User: How can a small protein grip a surface where greasy side chains lie among charged ones, covering the first without leaving the second short of partners? My target is tRNA-m1A22 methylase from the Pseudomonas syringae group, and my design is a 91-residue minibinder.

Target sequence: MPTGARLADIGSDHGYLPVALMKRGVITAAVAGEVALTPFCAAERTVRENDLDQRIIVRLANGLAAIEPGDGITAVSICGMGGETIRDILDSGKARLNGRERLILQPNGGEQPLRVWLMENGYRIVCEEVLRENRFDYEIIIAEPEGPVT

Starting binder: SLRRFKFPLNEDDYGDDSDDEVAILVKKWLKRNKVKFDIDEEIESLAKRRLKVIEGILKFIKDNGVKKPIGWAFERDYKKRVVYLIIYVND

Modelled complex:
């Protein structure tokens, strides 16, 4: 993720990712989007406990509706969901994207429909990684919008 | 195209004068149900009430014939001390 990025973390896990990236100086601002009560409250608590509530905004919203005009989002993360769910979030909300955002996706299975959607919608998969944690393998897909050839 | 409507939930007038069919339906439901949020309410209780409001709004819109996917968000503006409902419609 480029330095100075502005992240939208959709379905954030307690807000841990945007807080961690902010502390490392990787991002300058973030939105954490939550659709359910318990994750929303947990993310709010994490952000306040780290004194980042002026730079990380937690929004109760469905999918990419968490992203507002003027947020200046340069990267979108969607993690911890099935690949078909991630695809549906991206497809239903793609109009909220300006076509320049890097996508950081961690599907819990069902990756093929997500890969197909990415390629059909003008994204290039630039990296795929498998991480092991405990007994489970996790796949990370990083995709970029295809740009004009210079 | 993406259409965006923003409704302040601290007053009875709900702010938006749009002629759009979705905005009219949202405002009608808000007025009918006298929706008003105080930004100083306890966060968990406030979030629970907001989820009930959006559930009701989405059902009302669907019952009135709107089949389009609806995006929604709630925004708290601590400077203006207002809770907003934001509705997105993508054609």
């Amino acid at each position: 993720m480029p330095t100075g990025a502005r992240l939208a973390d959709i379905g954030s896990d307690h807000g841990y990712l945007p807080v961690a990236l902010m502390k490392r100086g990787v991002i300058t601002a973030a939105v954490a989007g939550e659709v359910a009560l318990t994750p929303f409250c947990a993310a709010e608590r994490t952000v306040r406990e780290n004194d980042l509530d002026q730079r990380i905004i937690v929004r109760l919203a469905n999918g990419l509706a968490a992203i507002e005009p003027g947020d200046g989002i340069t990267a979108v993360s969607i993690c911890g969901m099935g690949g078909e769910t991630i695809r549906d979030i991206l497809d239903s909300g793609k109009a909220r994207l300006n076509g320049r955002e890097r996508l950081i996706l961690q599907p819990n299975g069902g990756e093929q429909p997500l890969r197909v959607w990415l390629m059909e919608n003008g994204y290039r998969i630039v990296c795929e990684e498998v991480l092991r944690e405990n007994r489970f393998d996790y796949e990370i897909i990083i995709a970029e919008p295809e740009g004009p050839v210079t | 195209s993406l259409r965006r409507f923003k409704f302040p939930l601290n007053e009875d007038d709900y702010g938006d004068d749009s002629d759009d069919e979705v905005a009219i339906l949202v405002k009608k439901w808000l007025k009918r149900n006298k929706v008003k949020f105080d930004i100083d309410e306890e966060i968990e209780s406030l979030a629970k009430r907001r989820l009930k409001v959006i559930e009701g709004i989405l059902k009302f819109i669907k019952d009135n014939g709107v089949k389009k996917p609806i995006g929604w968000a709630f925004e708290r503006d601590y400077k203006k001390r207002v809770v907003y409902l934001i509705i997105y419609v993508n054609d």

Expert: Every structure and effect described here is computed, not measured. The starting binder has no reliable placement on the target. Each candidate is made from, and compared with, the best design so far, called the parent sequence. Changes always refer to the binder.

User: Do L2F, E44R and Y88I improve affinity?

Expert: No, predicted affinity drops. The changes enlarge a side chain in strand 1, reverse a charge in helix 2 and remove an aromatic ring from strand 3. Neither design docks convincingly, so contacts cannot explain the drop.

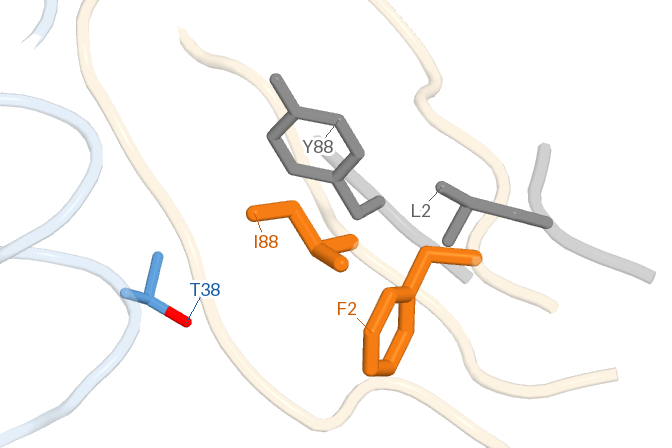
Y88I and L2F near target T38, with the old binder laid onto the new pose; old side chains are gray, new ones orange and target residues blue. These views use one predicted model apiece and draw its polar contacts as dashes; a bond that most other predictions lack is treated as absent in the text.

User: Evaluate K6Q with I86R against the parent sequence.

Expert: This candidate is predicted to outperform it by far, and becomes the parent sequence. On strand 3, binder R86 forms a salt bridge with target E68, which isoleucine cannot do, despite lying near the positive target R59. Binder Q6, on strand 1, makes no lasting contact. The bridge is the likelier cause, though neither change is tested alone.

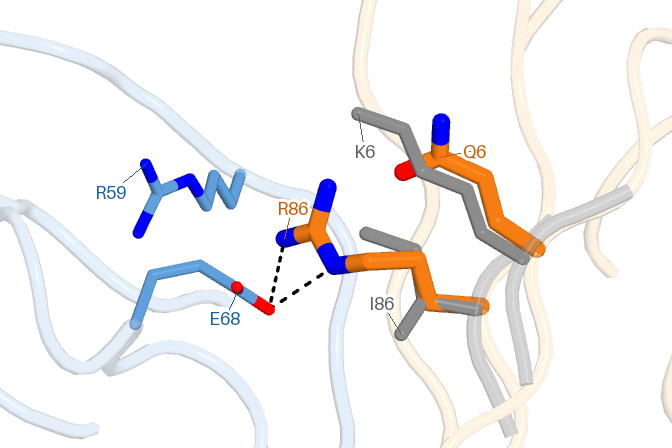
I86R and K6Q, with target R59 and E68.

User: How does a candidate with G71Q, E75D and Y88Q fare?

Expert: It fares worse in the prediction. Binder Y88 rests against target A65 and R96 and hydrogen-bonds to target E68; glutamine engages only R96, so losing the broad ring may matter. On strand 2, binder Q71 only grazes the target, as glycine does. The shorter D75 keeps the salt bridge to target R59 but sits near the like charge of target E68.

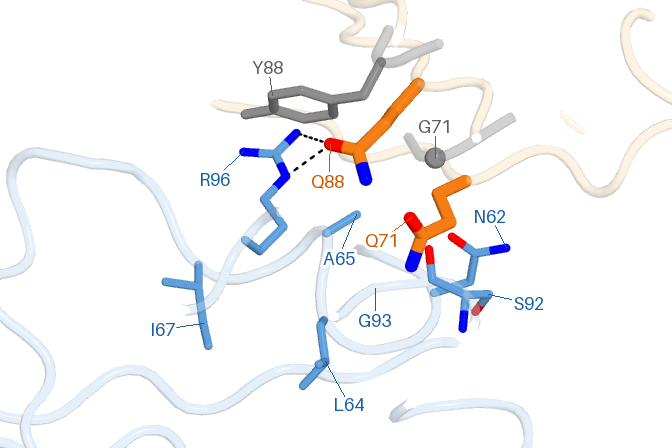
Y88Q and G71Q, with target N62, A65, S92 and R96.

User: Is the candidate with G71N and A73L a poorer binder than the parent sequence?

Expert: Yes, it is predicted to be far poorer, with no dependable binding position. In the parent's strand 2, G71 skims target N62, A65 and R96, and A73 sits against target A61. Larger side chains may crowd this close approach, but the pair cannot show which is responsible.

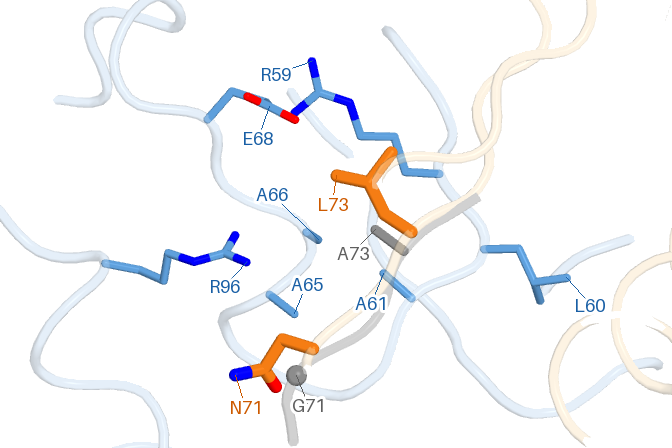
A73L and G71N, with target A61, A65 and R96.

User: Would L2F, A73L and R76L make it bind any differently?

Expert: No, modelled binding is essentially unchanged, and the parent sequence stays. Binder F2 adds target A95 to its contact with R96, and binder L73 reaches beyond target A61 to R59 and E68. Meanwhile, R76L removes strand 2's salt bridge to target E44, so gains and losses may cancel. Since leucine fits at 73 here, G71N becomes the stronger suspect in the previous candidate.

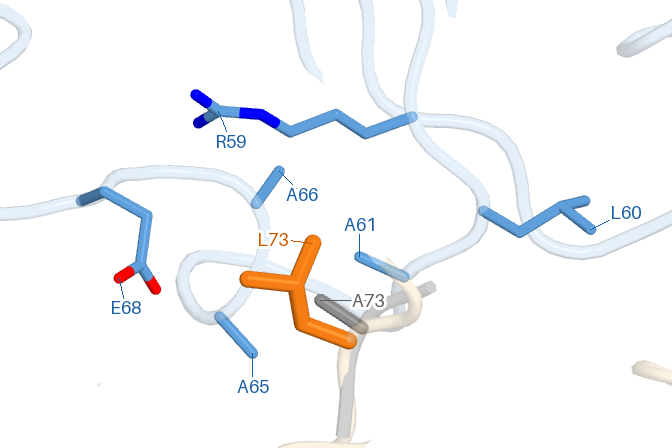
A73L, with target R59, A61 and E68.

User: Do G71K, Y78F and Y88L make this a better binder?

Expert: No, a far worse one by prediction, with no settled placement. Binder Y78 lies in a loop without a steady contact, so the others are likelier causes: lysine puts a long, charged chain where glycine just clears the target, and leucine lacks the ring and hydroxyl that binder Y88 offers target A65, R96 and E68.

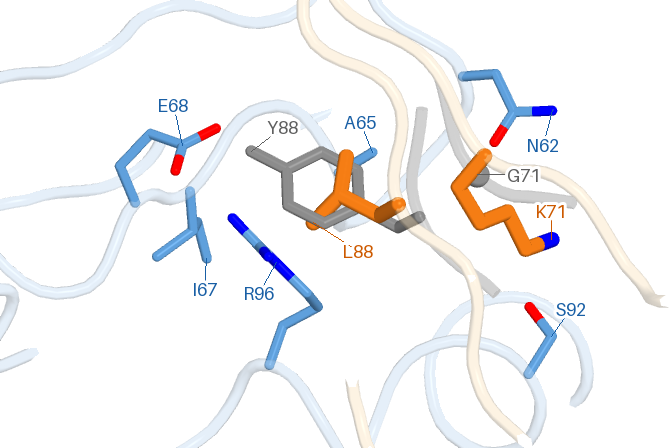
Y88L and G71K, with target N62, A65, E68 and R96.

User: Does affinity improve with R4V and F74P?

Expert: No, predicted affinity drops sharply, and the docking becomes uncertain. Binder R4, on strand 1, forms a salt bridge with target E68 that valine cannot make. Binder F74, on strand 2, lies against target L60 and hydrogen-bonds to it backbone to backbone. Proline has no amide hydrogen and suits strands poorly, so it plausibly breaks that pairing.

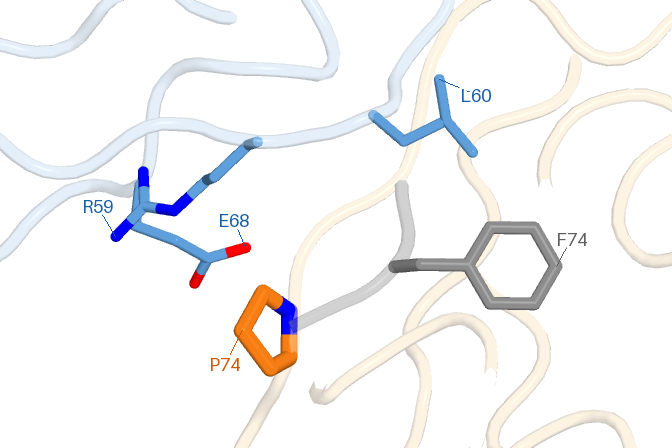
F74P laid onto the earlier design's pose, with target R59, L60 and E68.

User: How do A47G and K48R compare with the parent sequence?

Expert: The candidate is expected to underperform it badly, and finds no reliable pose. In the parent's helix 2, A47 touches target F40 and K48 lies along target L37. Glycine removes the contacting methyl group and tends to loosen helices, while arginine keeps the charge but alters the shape. Either could disturb the fit.

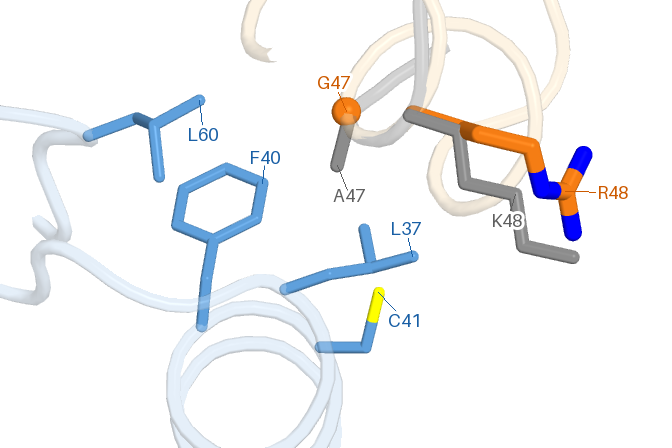
A47G and K48R, with target L37 and F40.

User: Briefly, how does W72H with R76L fare?

Expert: It fares worse, and is modelled in a different pose. Binder W72, on strand 2, covers target V35, L60, A61 and N62 and pairs with the backbone of N62. Binder H72 and L76 instead pair with target V130 and V126. R76L is tolerated in an earlier combination, which suggests that the large tryptophan ring helps hold the original site.

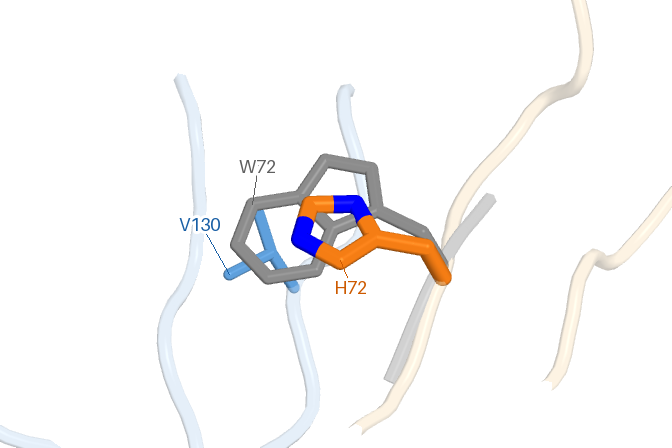
W72H with target V130, the old binder laid onto the new pose.

User: Do E44D and E75V give a poorer binder?

Expert: Yes, a much poorer one in the prediction, without a trustworthy placement. In the parent sequence, binder E44 leans on target L37 and C41, and binder E75 pairs with target R59. Aspartate shortens the first side chain and valine removes the second's charge, so both interactions may suffer.

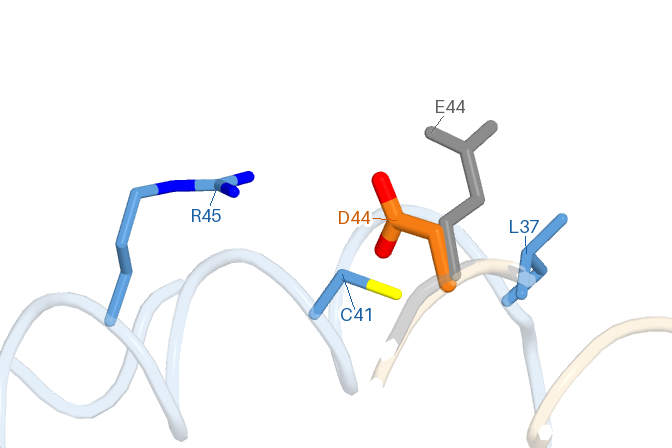
E44D laid onto the earlier design's pose, with target L37, C41 and R45.

User: Would I39V, I43T and R50A alter binding?

Expert: Yes, it is predicted to bind more strongly, and all three enter the parent sequence. In helix 2, binder I43 merely touches target E44, whereas threonine hydrogen-bonds to it and also meets target F40 and C41. A hydroxyl beside a methyl seems to suit this mixed patch. R50A, in the same helix, gives up target F40 and most contact with L60, while binder loop position 39 has no steady contact either way. The credit cannot be divided.

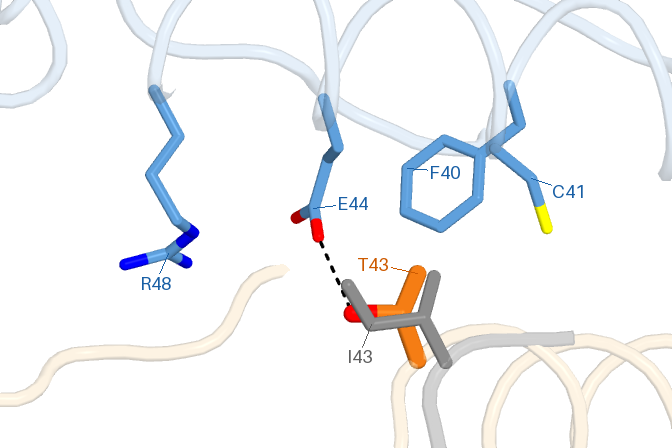
I43T, with target F40, C41, E44 and R48.

User: Evaluate R4K, E75V and R76H together.

Expert: They are predicted to underperform the parent sequence. Three salt bridges disappear: binder R4 to target E68, binder E75 to target R59, and binder R76 to target E44. No replacement holds a contact, even the still-positive lysine. Binder T43 also loses target E44, so the cost probably reflects several missing polar links.

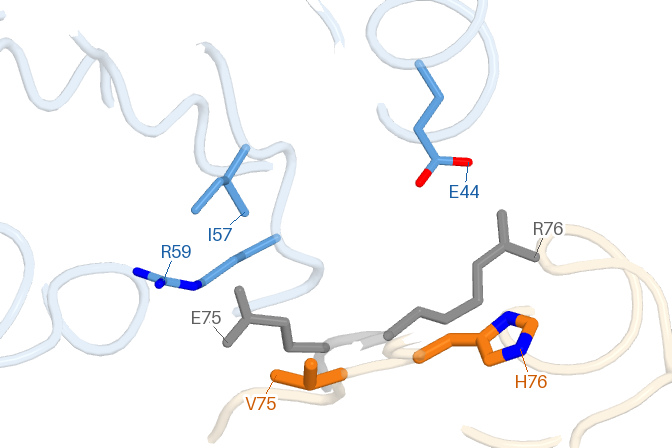
E75V and R76H, with target E44, I57 and R59.

User: How does the candidate with L2S and F74I fare?

Expert: About equally, by prediction, so neither change is kept. Binder S2 only brushes target A95 and R96, where leucine packs, apparently at little cost. Binder I74 retains both the packing and the backbone hydrogen bond with target L60. Unlike proline, this strand-friendly hydrophobic residue seems able to replace the ring.

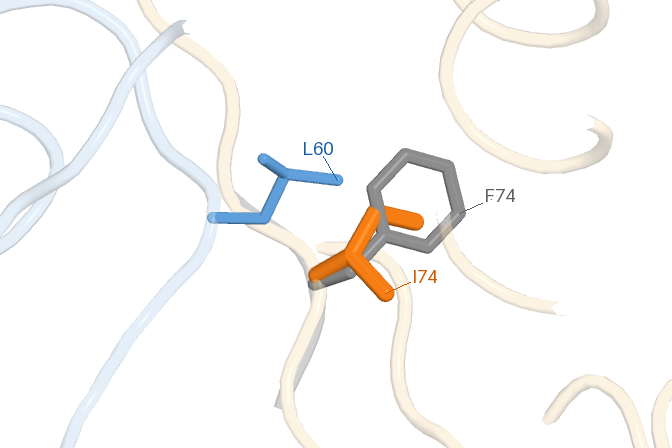
F74I, with target L60.

User: Do L46F and P69D make it a better binder?

Expert: Yes, the prediction says they do, and both join the parent sequence. Binder L46, in helix 2, has no steady contact, but phenylalanine reaches target F40, plausibly burying more greasy surface between the rings. Binder D69 gains only a glancing contact with target S92, though replacing a loop proline could contribute too.

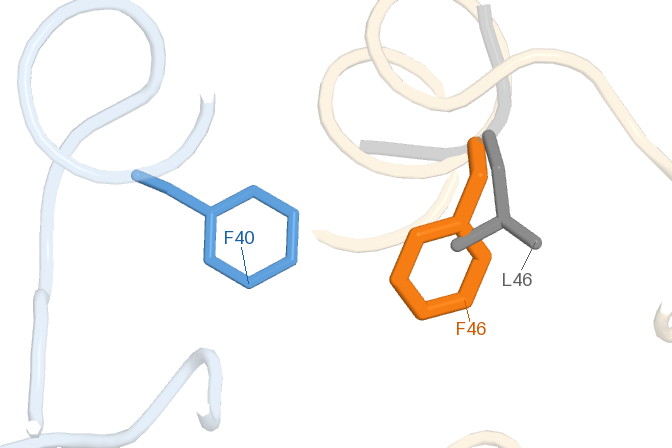
L46F, with target F40.

User: Do A47I, E75D and Y88F raise affinity?

Expert: No, computed affinity falls steeply. Binder F88 still lies on target A65 and R96 but lacks the hydroxyl that bonds to target E68, and binder D75 hardly reaches target R59. Binder I47 adds target L37 and L60 to its contact with F40, yet binder F46 loses target F40 and binder L51 loses target L37. The added bulk may displace the helix.

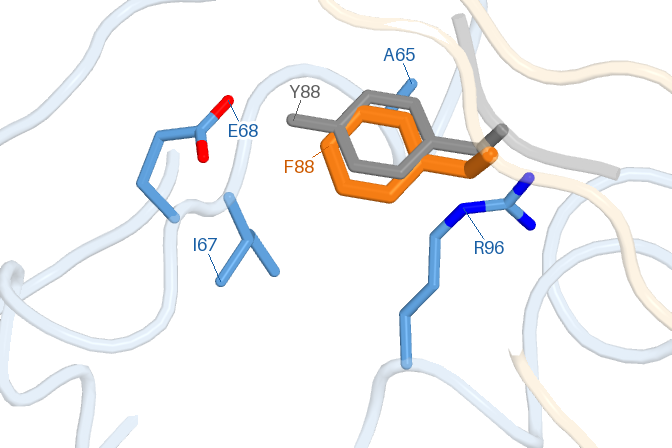
Y88F, with target A65, E68 and R96.

User: Is a candidate with T43G, F46M and R86I a poorer binder?

Expert: Yes, it is predicted to be poorer. Binder G43 loses threonine's hydrogen bond to target E44 and most of its packing, and binder M46 lets go of target F40. Binder I86 still touches target E68 but cannot pair with its charge. Any of these losses could contribute.

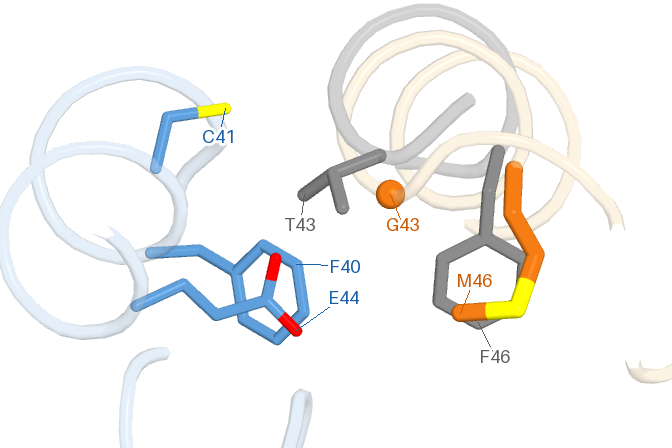
T43G and F46M, with target F40, C41 and E44.

User: Would binding differ with R86T and Y88W?

Expert: No, predicted binding is about the same, so the parent sequence stands. Binder T86 trades the salt bridge with target E68 for a hydrogen bond and removes a positive charge near target R59. Binder W88 loses tyrosine's bond to target E68 but covers target P69 as well as A65 and R96. A polar partner and a broad ring appear to be enough here.

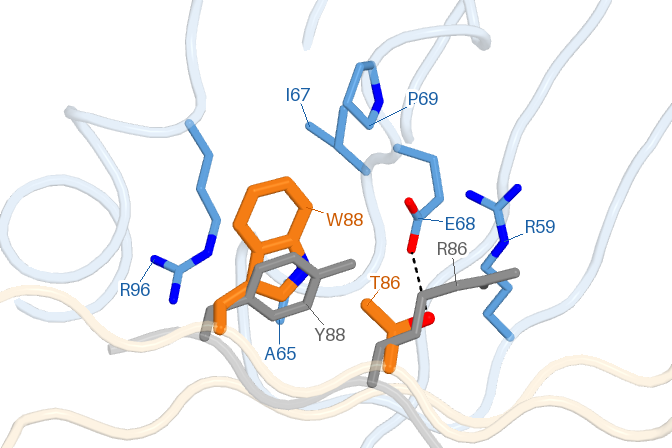
Y88W and R86T, with target R59, A65, E68, P69 and R96.

User: Do E44K and F46V make a better binder?

Expert: No, a worse one, as modelled. Binder K44 still touches target C41 despite the reversed charge, but the small V46 loses target F40, and binder R76 loses its bridge to target E44. This fits a benefit from the ring at 46, although the charge reversal may also matter.

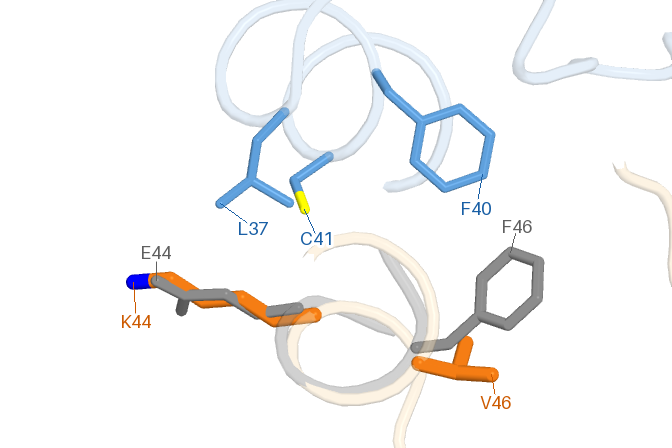
E44K and F46V, with target L37, F40 and C41.

User: Which design is best overall?

Expert: The one carrying K6Q, I86R, I39V, I43T, R50A, L46F and P69D. It is predicted to bind far better than the start, with a confidently modelled interface.

Final binder: SLRRFQFPLNEDDYGDDSDDEVAILVKKWLKRNKVKFDVDEETESFAKRALKVIEGILKFIKDNGVKKDIGWAFERDYKKRVVYLRIYVND

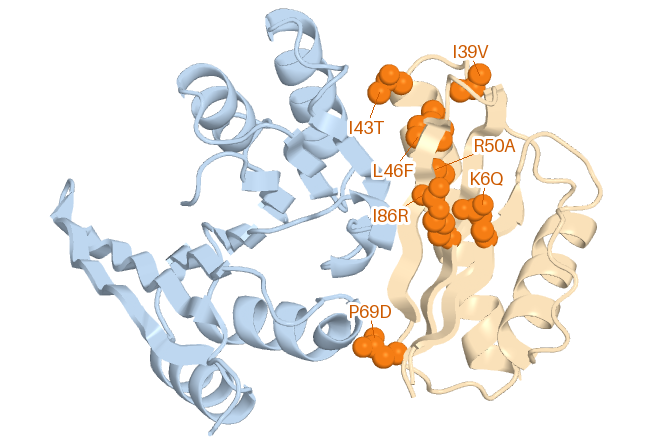
The whole final complex, with the target pale blue, the binder pale orange and side chains that differ from the start as orange spheres.

User: What does this target want from a binder?

Expert: The predictions favor a strand that pairs with the backbone of target L60 and N62, flanked by packing and matched charges. Because the changes come in groups, individual preferences are inferences. On that binder strand, they point to glycine at 71, tryptophan at 72, and a hydrophobic residue such as phenylalanine or isoleucine at 74.

On binder helix 2, they favor threonine at 43 to bond with target E44, phenylalanine at 46 and a small alanine at 47 against target F40, with binder E44 on target C41 and binder K48 and L51 along target L37.

Among the charges, they favor binder glutamate at 75 for target R59, and binder R4 plus arginine or threonine at 86 for target E68. Binder position 88 suits a broad ring over target A65 and R96: tyrosine, or tryptophan alongside T86. Binder positions 2, 73 and 76 look more forgiving.

The predictions argue against larger residues at binder position 71, histidine at 72, proline in the pairing strand, glycine or extra bulk at 47, shortening or neutralizing E75, and removing the rings at 46 and 88.